Reading the interface between a minibinder and a sugar epimerase

The target is dTDP-4-dehydrorhamnose 3,5-epimerase from a Planctomycetota bacterium, and the binder is a 72-residue minibinder. All structures here are computed, so read every effect on binding as a prediction, not a measurement.

Target sequence: MRFVGTGLQGAWIIETESHEDTRGSFARTFCAREFRERRLESRMVQSSISRNQLRHTLRGLHWQAGAAGEAKLIHCVRGEILDVLVDLRRGSPTFGRHEKVVLSEDNQRMVYVPRGFAHGFLTLRDDTWVSYQMTNHYAPQSARGLKWNDPHLIIAWPVDQPRVSDQDANWPDFEPAAITAEMP

Starting binder: MTKEELKQAVKNLDAEIERLLVVEKKLNKKAEKLKSSGASQEEIEQVEQEISIVEDAAFDAIPAMTRVELLL

The two are predicted to dock like this:
Amino acid sequence: MRFVGTGLQGAWIIETESHEDTRGSFARTFCAREFRERRLESRMVQSSISRNQLRHTLRGLHWQAGAAGEAKLIHCVRGEILDVLVDLRRGSPTFGRHEKVVLSEDNQRMVYVPRGFAHGFLTLRDDTWVSYQMTNHYAPQSARGLKWNDPHLIIAWPVDQPRVSDQDANWPDFEPAAITAEMP
Amino acid sequence: MTKEELKQAVKNLDAEIERLLVVEKKLNKKAEKLKSSGASQEEIEQVEQEISIVEDAAFDAIPAMTRVELLL
């Protein structure tokens, strides 16, 4: 796999290497050895898939606090998403900054989301499927979020009124002191 | 803990991770040689067990280092 740095240290764009024959193609989408060589967390303990019927569906921005903290591998297996990462690491020079990455079934891209980040996405096509691999179990008591349209983060979404759940619409605004107190 | 103590802990964990990755690489090369040379199943299984132990140590050390970094 090819690892491409982002503007947020420790967050990676991961490009698959596809091998084609007459039946179609084969590509490795995860390798624990390659992840360890880059000091990435590689013990994936839960995997999930979301199916999004309509484009402009927004999920996020999510993180888990404390001992339930996790890294994630994000793969758009069908359709297309604008994937968003927010750096919430207390001592980071990029604390409170975000990155946007287009992931699609066509572009051979995945994203590694380090521990200490919030994550979300907006679907850009109907019938979009997103695969997640996580390094920790879902912990509802530790689940946290940031509002997608937070006035301090100023994430430039390509739509004004995405389809968003009540929960995701109602996360608290970005509050650095509160977040850094809960993150460890 | 002081910021300096936390920074030293990160450096120590990073050095340990490097040592584990070097050992893992050597063990994988040994396993490849044994398989290609027709070594016994017992010899191959012993090296594969050693690889598993080293992999588990690295799996634990990397998130430990990341969690210490979050305290900085």

The binder lays two helices against an arginine-rich surface. From helix 1, D14 and E18 form salt bridges with target R39, and E24 with target R36. From helix 2, E55 pairs with target R36 and D60 with target R43, while I62 nestles against target R36, R39, L40 and E41. The end of helix 2 reaches target R89, R115, M183 and P184. Each step mutates the binder and is compared with the running best, initially this design.

Problem. Binder E18 pairs with target R39, L70 rests on target R89, R115 and M183, and L71 on target P184. Is E18→Q + L70→K + L71→H enhancing, neutral or detrimental for affinity?

Solution. Strongly detrimental, by prediction, and no reliable complex emerges. Removing an acid and placing lysine among arginines could both hurt, but their effects cannot be separated.

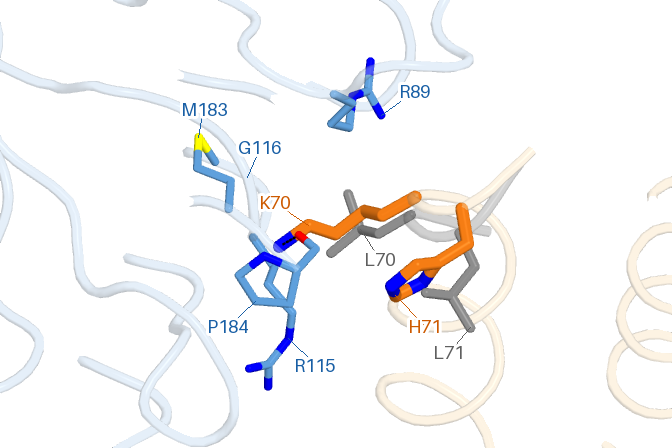
Binder L70→K + L71→H near target R89, R115, G116, M183 and P184, with old side chains gray, new ones orange and target residues blue. The close-ups each come from a single predicted structure, whose polar contacts are dashed; the text counts only contacts that most of the models share.

Problem. Binder R67 lies against target R115, positive charge beside positive charge. Predict the effect of R67→L on complex formation.

Solution. Complex formation is predicted to be disfavoured, and the binder's placement becomes uncertain. Any relief of repulsion apparently fails to compensate for putting a branched, nonpolar side chain here.

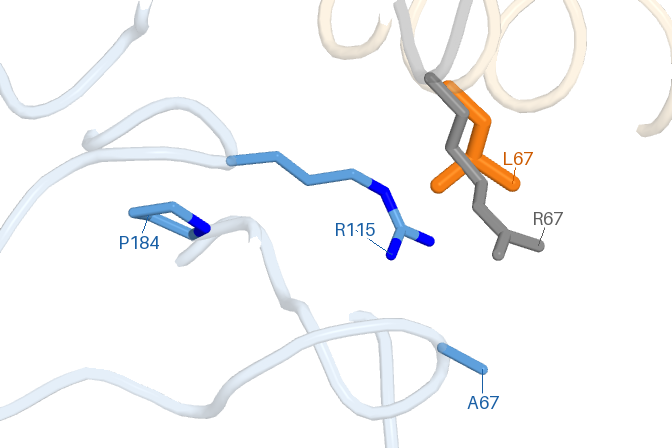
Binder R67→L with target A67, R115 and P184.

Problem. Binder I17 leans on target R39, P63 on target E41, and L72 grazes target R90 and G91. Would ordering I17→V + P63→V + L72→P give a better binder?

Solution. No, an equivalent one is expected. The valines keep the old partners, and P72 skims target R90. Binder M65 gains contact with target R39, while binder F59, D60 and R67 let go of target S42, R43 and R115, respectively. These shifts may offset one another, and the running best stays.

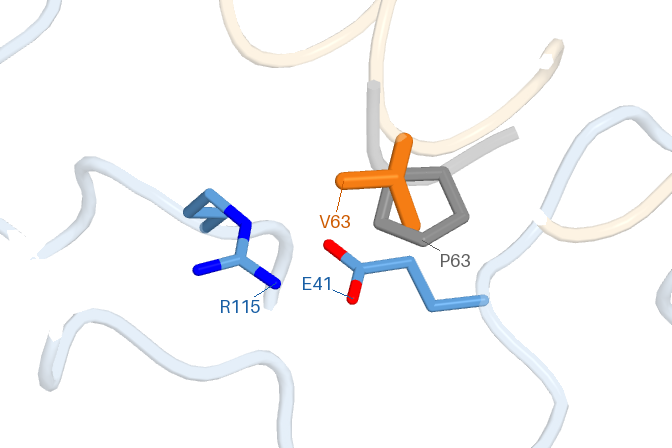
Binder P63→V with target E41 and R115.

Problem. Binder I17, in helix 1, touches target R39. Label I17→P as a gain, loss or neutral for binding.

Solution. A large predicted loss, with no dependable binding arrangement. Proline lacks the backbone hydrogen a helix needs, so it probably distorts the stretch carrying binder D14 and E18 in a way valine would not.

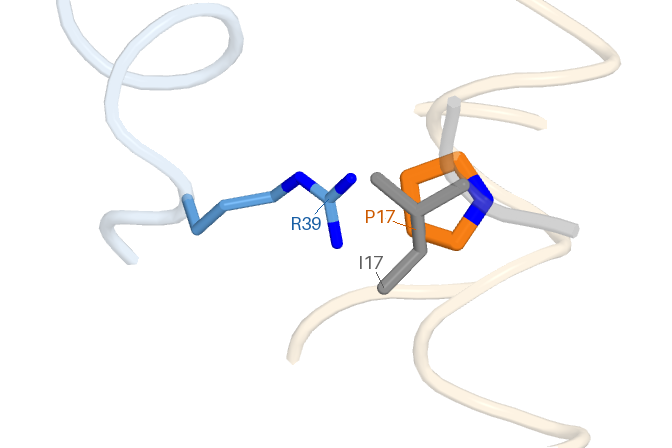
Binder I17→P with target R39.

Problem. Binder N28 only brushes target R33. Classify the effect of N28→S on affinity.

Solution. Neutral in the prediction. Serine makes no lasting target contact, suggesting that this peripheral touch contributes little. The running best keeps N28.

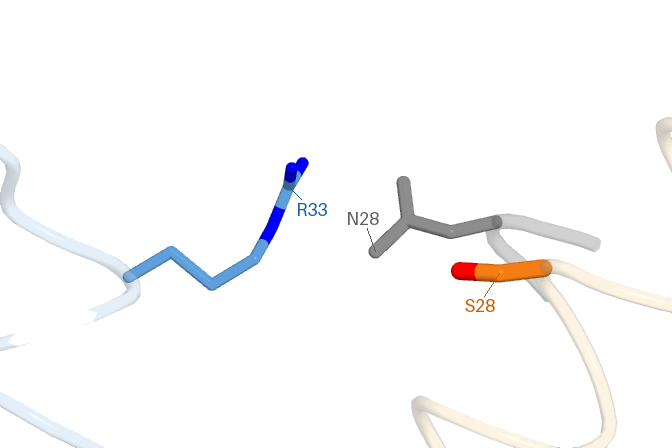
Binder N28→S with target R33.

Problem. Binder E18 and E24 pair with target R39 and R36, respectively, and I62 sits against target R36, R39, L40 and E41. What does E18→N + E24→Q + I62→L do to complex formation?

Solution. It is predicted to be strongly disfavoured, leaving no trustworthy placement. Amides cannot balance arginine's charge as acids do, and leucine branches differently from isoleucine. Any of these changes could be responsible.

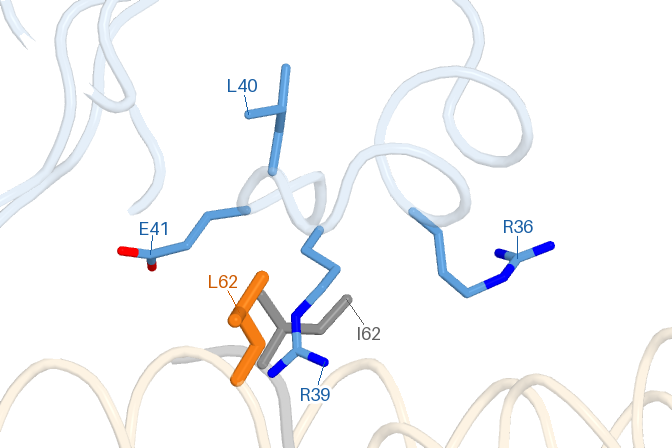
Binder I62→L with target R36, R39, L40 and E41.

Problem. Binder L70 fits against target R89, R115 and M183. Would L70→Y make a better binder?

Solution. No, a much worse one is predicted, without a convincing complex. Considered alongside the earlier lysine variant, this suggests that the spot suits a compact, nonpolar side chain.

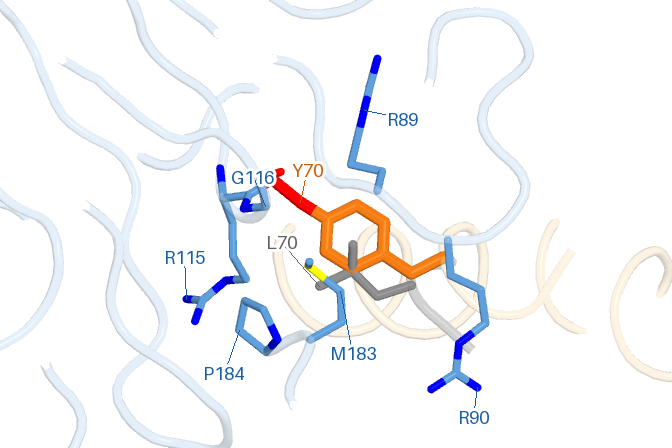
Binder L70→Y with target R89, R90, R115, G116, M183 and P184.

Problem. Binder T66 rests on target R115. Is T66→R a gain, a loss or neutral for binding?

Solution. A predicted gain, so R66 enters the running best. It hydrogen-bonds to the backbone of target R39 and lies against target E41. Arginine's reach and hydrogen-bond donors probably let it use a backbone oxygen beside an acidic residue, even on this largely positive surface.

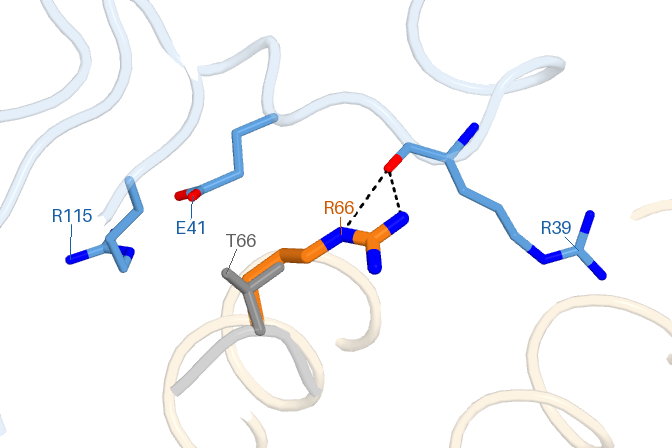
Binder T66→R with target R39, E41 and R115.

Problem. Binder L21 touches target R36, E55 now pairs with target R33 and R36, and D60 with target R43. Classify the effect of L21→M + E55→Q + D60→E on affinity.

Solution. Detrimental, as modelled. M21 shifts to target E37, Q55 still touches target R36 but forms no salt bridges, and E60 hardly meets target R43. Lost charge pairing is a plausible cause, though no single mutation can be blamed.

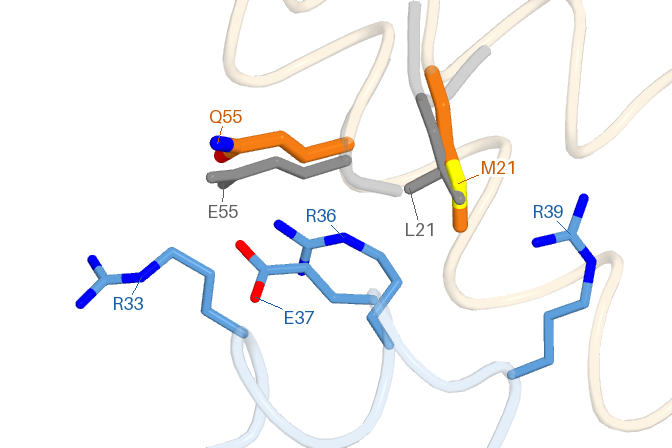
Binder L21→M + E55→Q with target R33, R36, E37 and R39.

Problem. Binder R67 still adjoins target R115. With binder R66 now present, predict how R67→L affects complex formation.

Solution. It is predicted to be strongly disfavoured, and again no clear placement is found. The neighbouring arginine evidently does not make leucine acceptable.

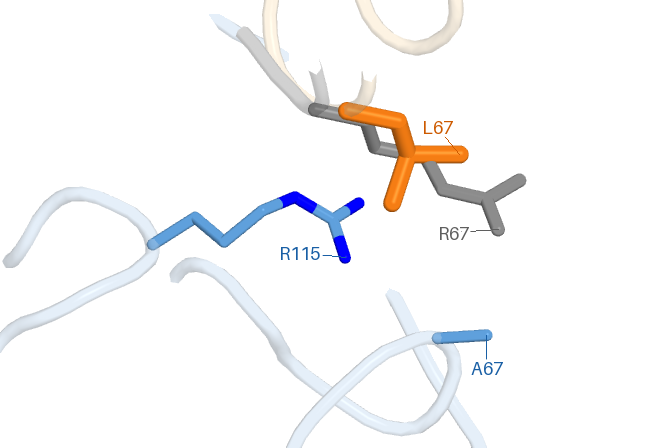
Binder R67→L with target A67 and R115.

Problem. Binder E18 pairs with target R39, R66 engages the target's R39 backbone and E41, and L72 skims target R90 and G91. Would ordering E18→Y + R66→K + L72→T give a better binder?

Solution. No, a far worse one is expected. Y18 only grazes target R39, K66 scarcely reaches target R39 and E41, and T72 has no persistent partner. Both the salt bridge and the backbone hydrogen bond disappear, and either loss may matter.

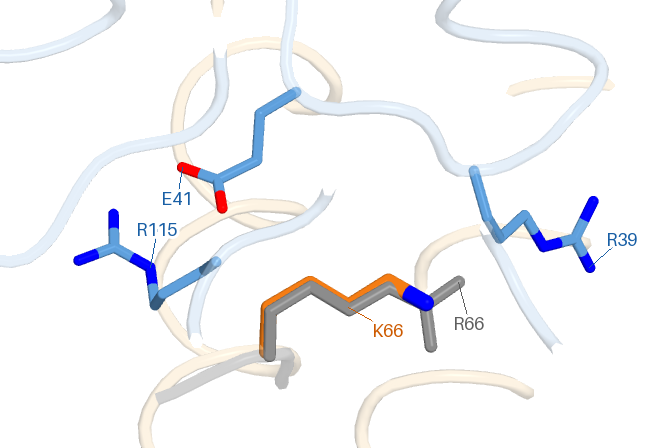
Binder R66→K with target R39, E41 and R115.

Problem. Binder R67 sits beside the like-charged target R115. Label R67→Y as a gain, loss or neutral for binding.

Solution. A predicted loss. Tyrosine makes only glancing contact with target G66, A67, R115 and P184. Like leucine, it seems to bring hydrophobic bulk that finds no snug fit.

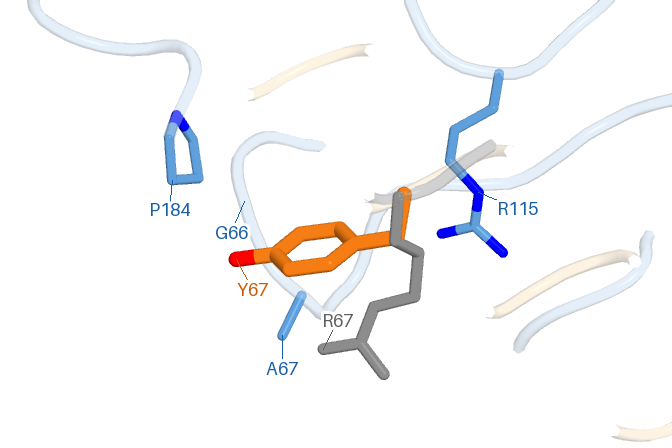
Binder R67→Y with target G66, A67, R115 and P184.

Problem. Binder S52 and D56 have no steady partners, while F59 now covers target A32, S42 and R43. Classify the effect of S52→A + D56→S + F59→S on affinity.

Solution. Strongly enhancing, by prediction, and all three mutations join the running best. S56 hydrogen-bonds to target R43, including through a backbone contact, and S59 lies against the same residue. A52 stays out of contact, and binder R66 slips off target E41. Smaller side chains may let helix 2 settle against the target loop, but the credit belongs to the set.

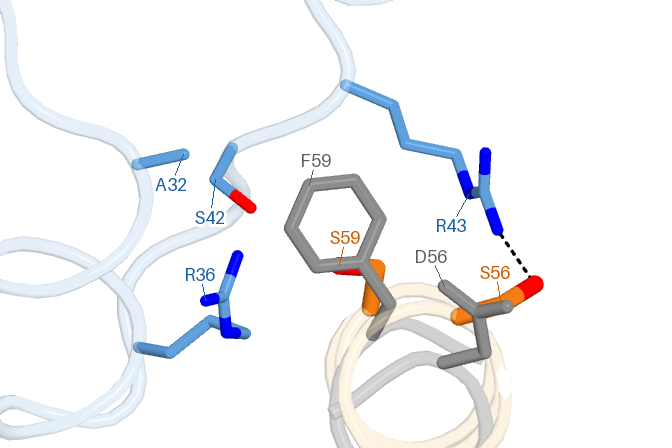
Binder F59→S + D56→S with target A32, R36, S42 and R43.

Problem. Binder P63, within helix 2, presses on target E41. Predict the effect of P63→A on complex formation.

Solution. It is predicted to be favoured, and A63 is carried forward. Alanine hardly touches target E41, but binder R66 regains that contact. Binder E55 loses its salt bridge to target R33, while S56 loses its backbone bond and S59 its contact with target R43. These contacts do not readily explain the gain. Alanine may favour a regular helix more than proline or the valine tried earlier.

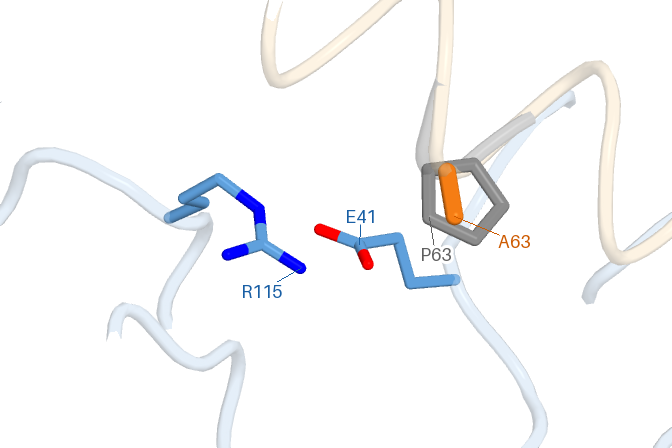
Binder P63→A with target E41 and R115.

Problem. Binder L71 rests on target P184 and now makes a backbone hydrogen bond to target R90. Would L71→Q give a better binder?

Solution. No, an equivalent one is predicted, so L71 stays. Glutamine keeps these interactions, and binder S56 recovers its backbone bond to target R43. This position apparently need not be hydrophobic.

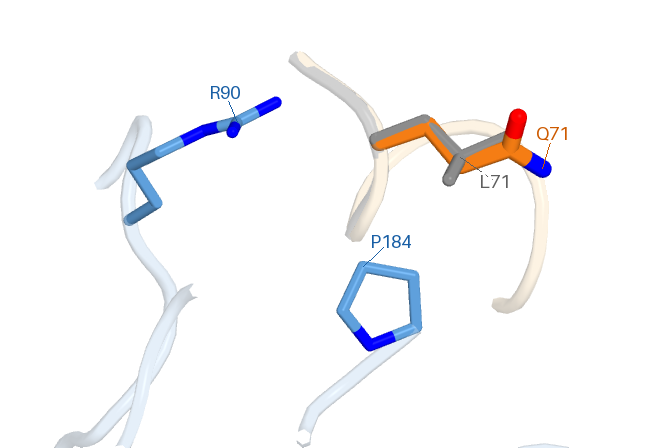
Binder L71→Q with target R90 and P184.

Problem. Binder R67 remains against target R115. Is R67→A a gain, a loss or neutral for binding?

Solution. Predicted neutral, so R67 stays. Alanine just brushes target R115, while binder S56 gains a backbone bond to target R43 and L70 reaches target G116. Arginine thus looks dispensable, and the trouble with leucine and tyrosine probably lies in what they add.

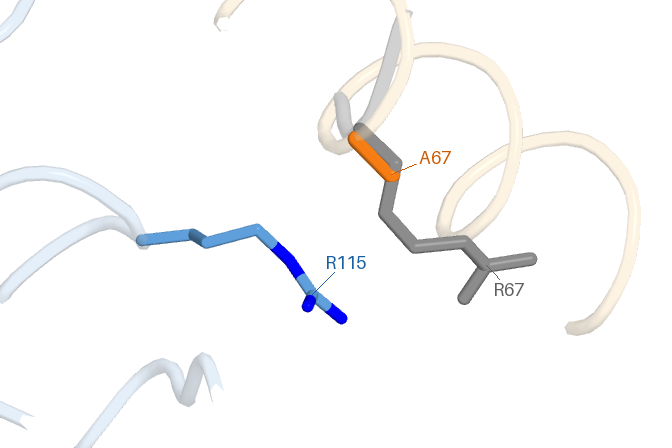
Binder R67→A with target R115.

The overall best carries S52→A + D56→S + F59→S + P63→A + T66→R. It is predicted to bind far better than the starting design, with a confidently modelled interface.

Final binder: MTKEELKQAVKNLDAEIERLLVVEKKLNKKAEKLKSSGASQEEIEQVEQEIAIVESAASDAIAAMRRVELLL

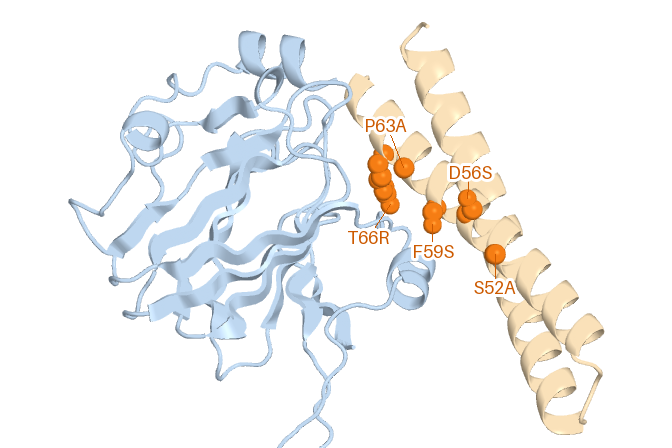
The whole final complex, with the target pale blue, the binder pale orange and side chains that differ from the start as orange spheres.

The predictions favour acids facing the target's arginines: binder D14 and E18 at R39, E24 and E55 at R36, and D60 at R43. Variants replacing E18, E24 or E55 all fare worse, though always with other mutations present. Nonpolar binder I17, L21 and I62 supply packing around target R36 and R39, and L70 suits the patch at target R89, R115 and M183.

Along binder helix 2, the predictions favour serines at 56 and 59 near target R43, tested only together with A52. They also favour alanine at 63 and arginine at 66, which reaches the target's R39 backbone and E41. Binder positions 28 and 71 tolerate the polar replacements tried, and 67 accepts arginine or alanine. The changes they argue against are proline at binder position 17, leucine or tyrosine at 67, tyrosine at 70 and, less certainly, lysine at 66 or 70.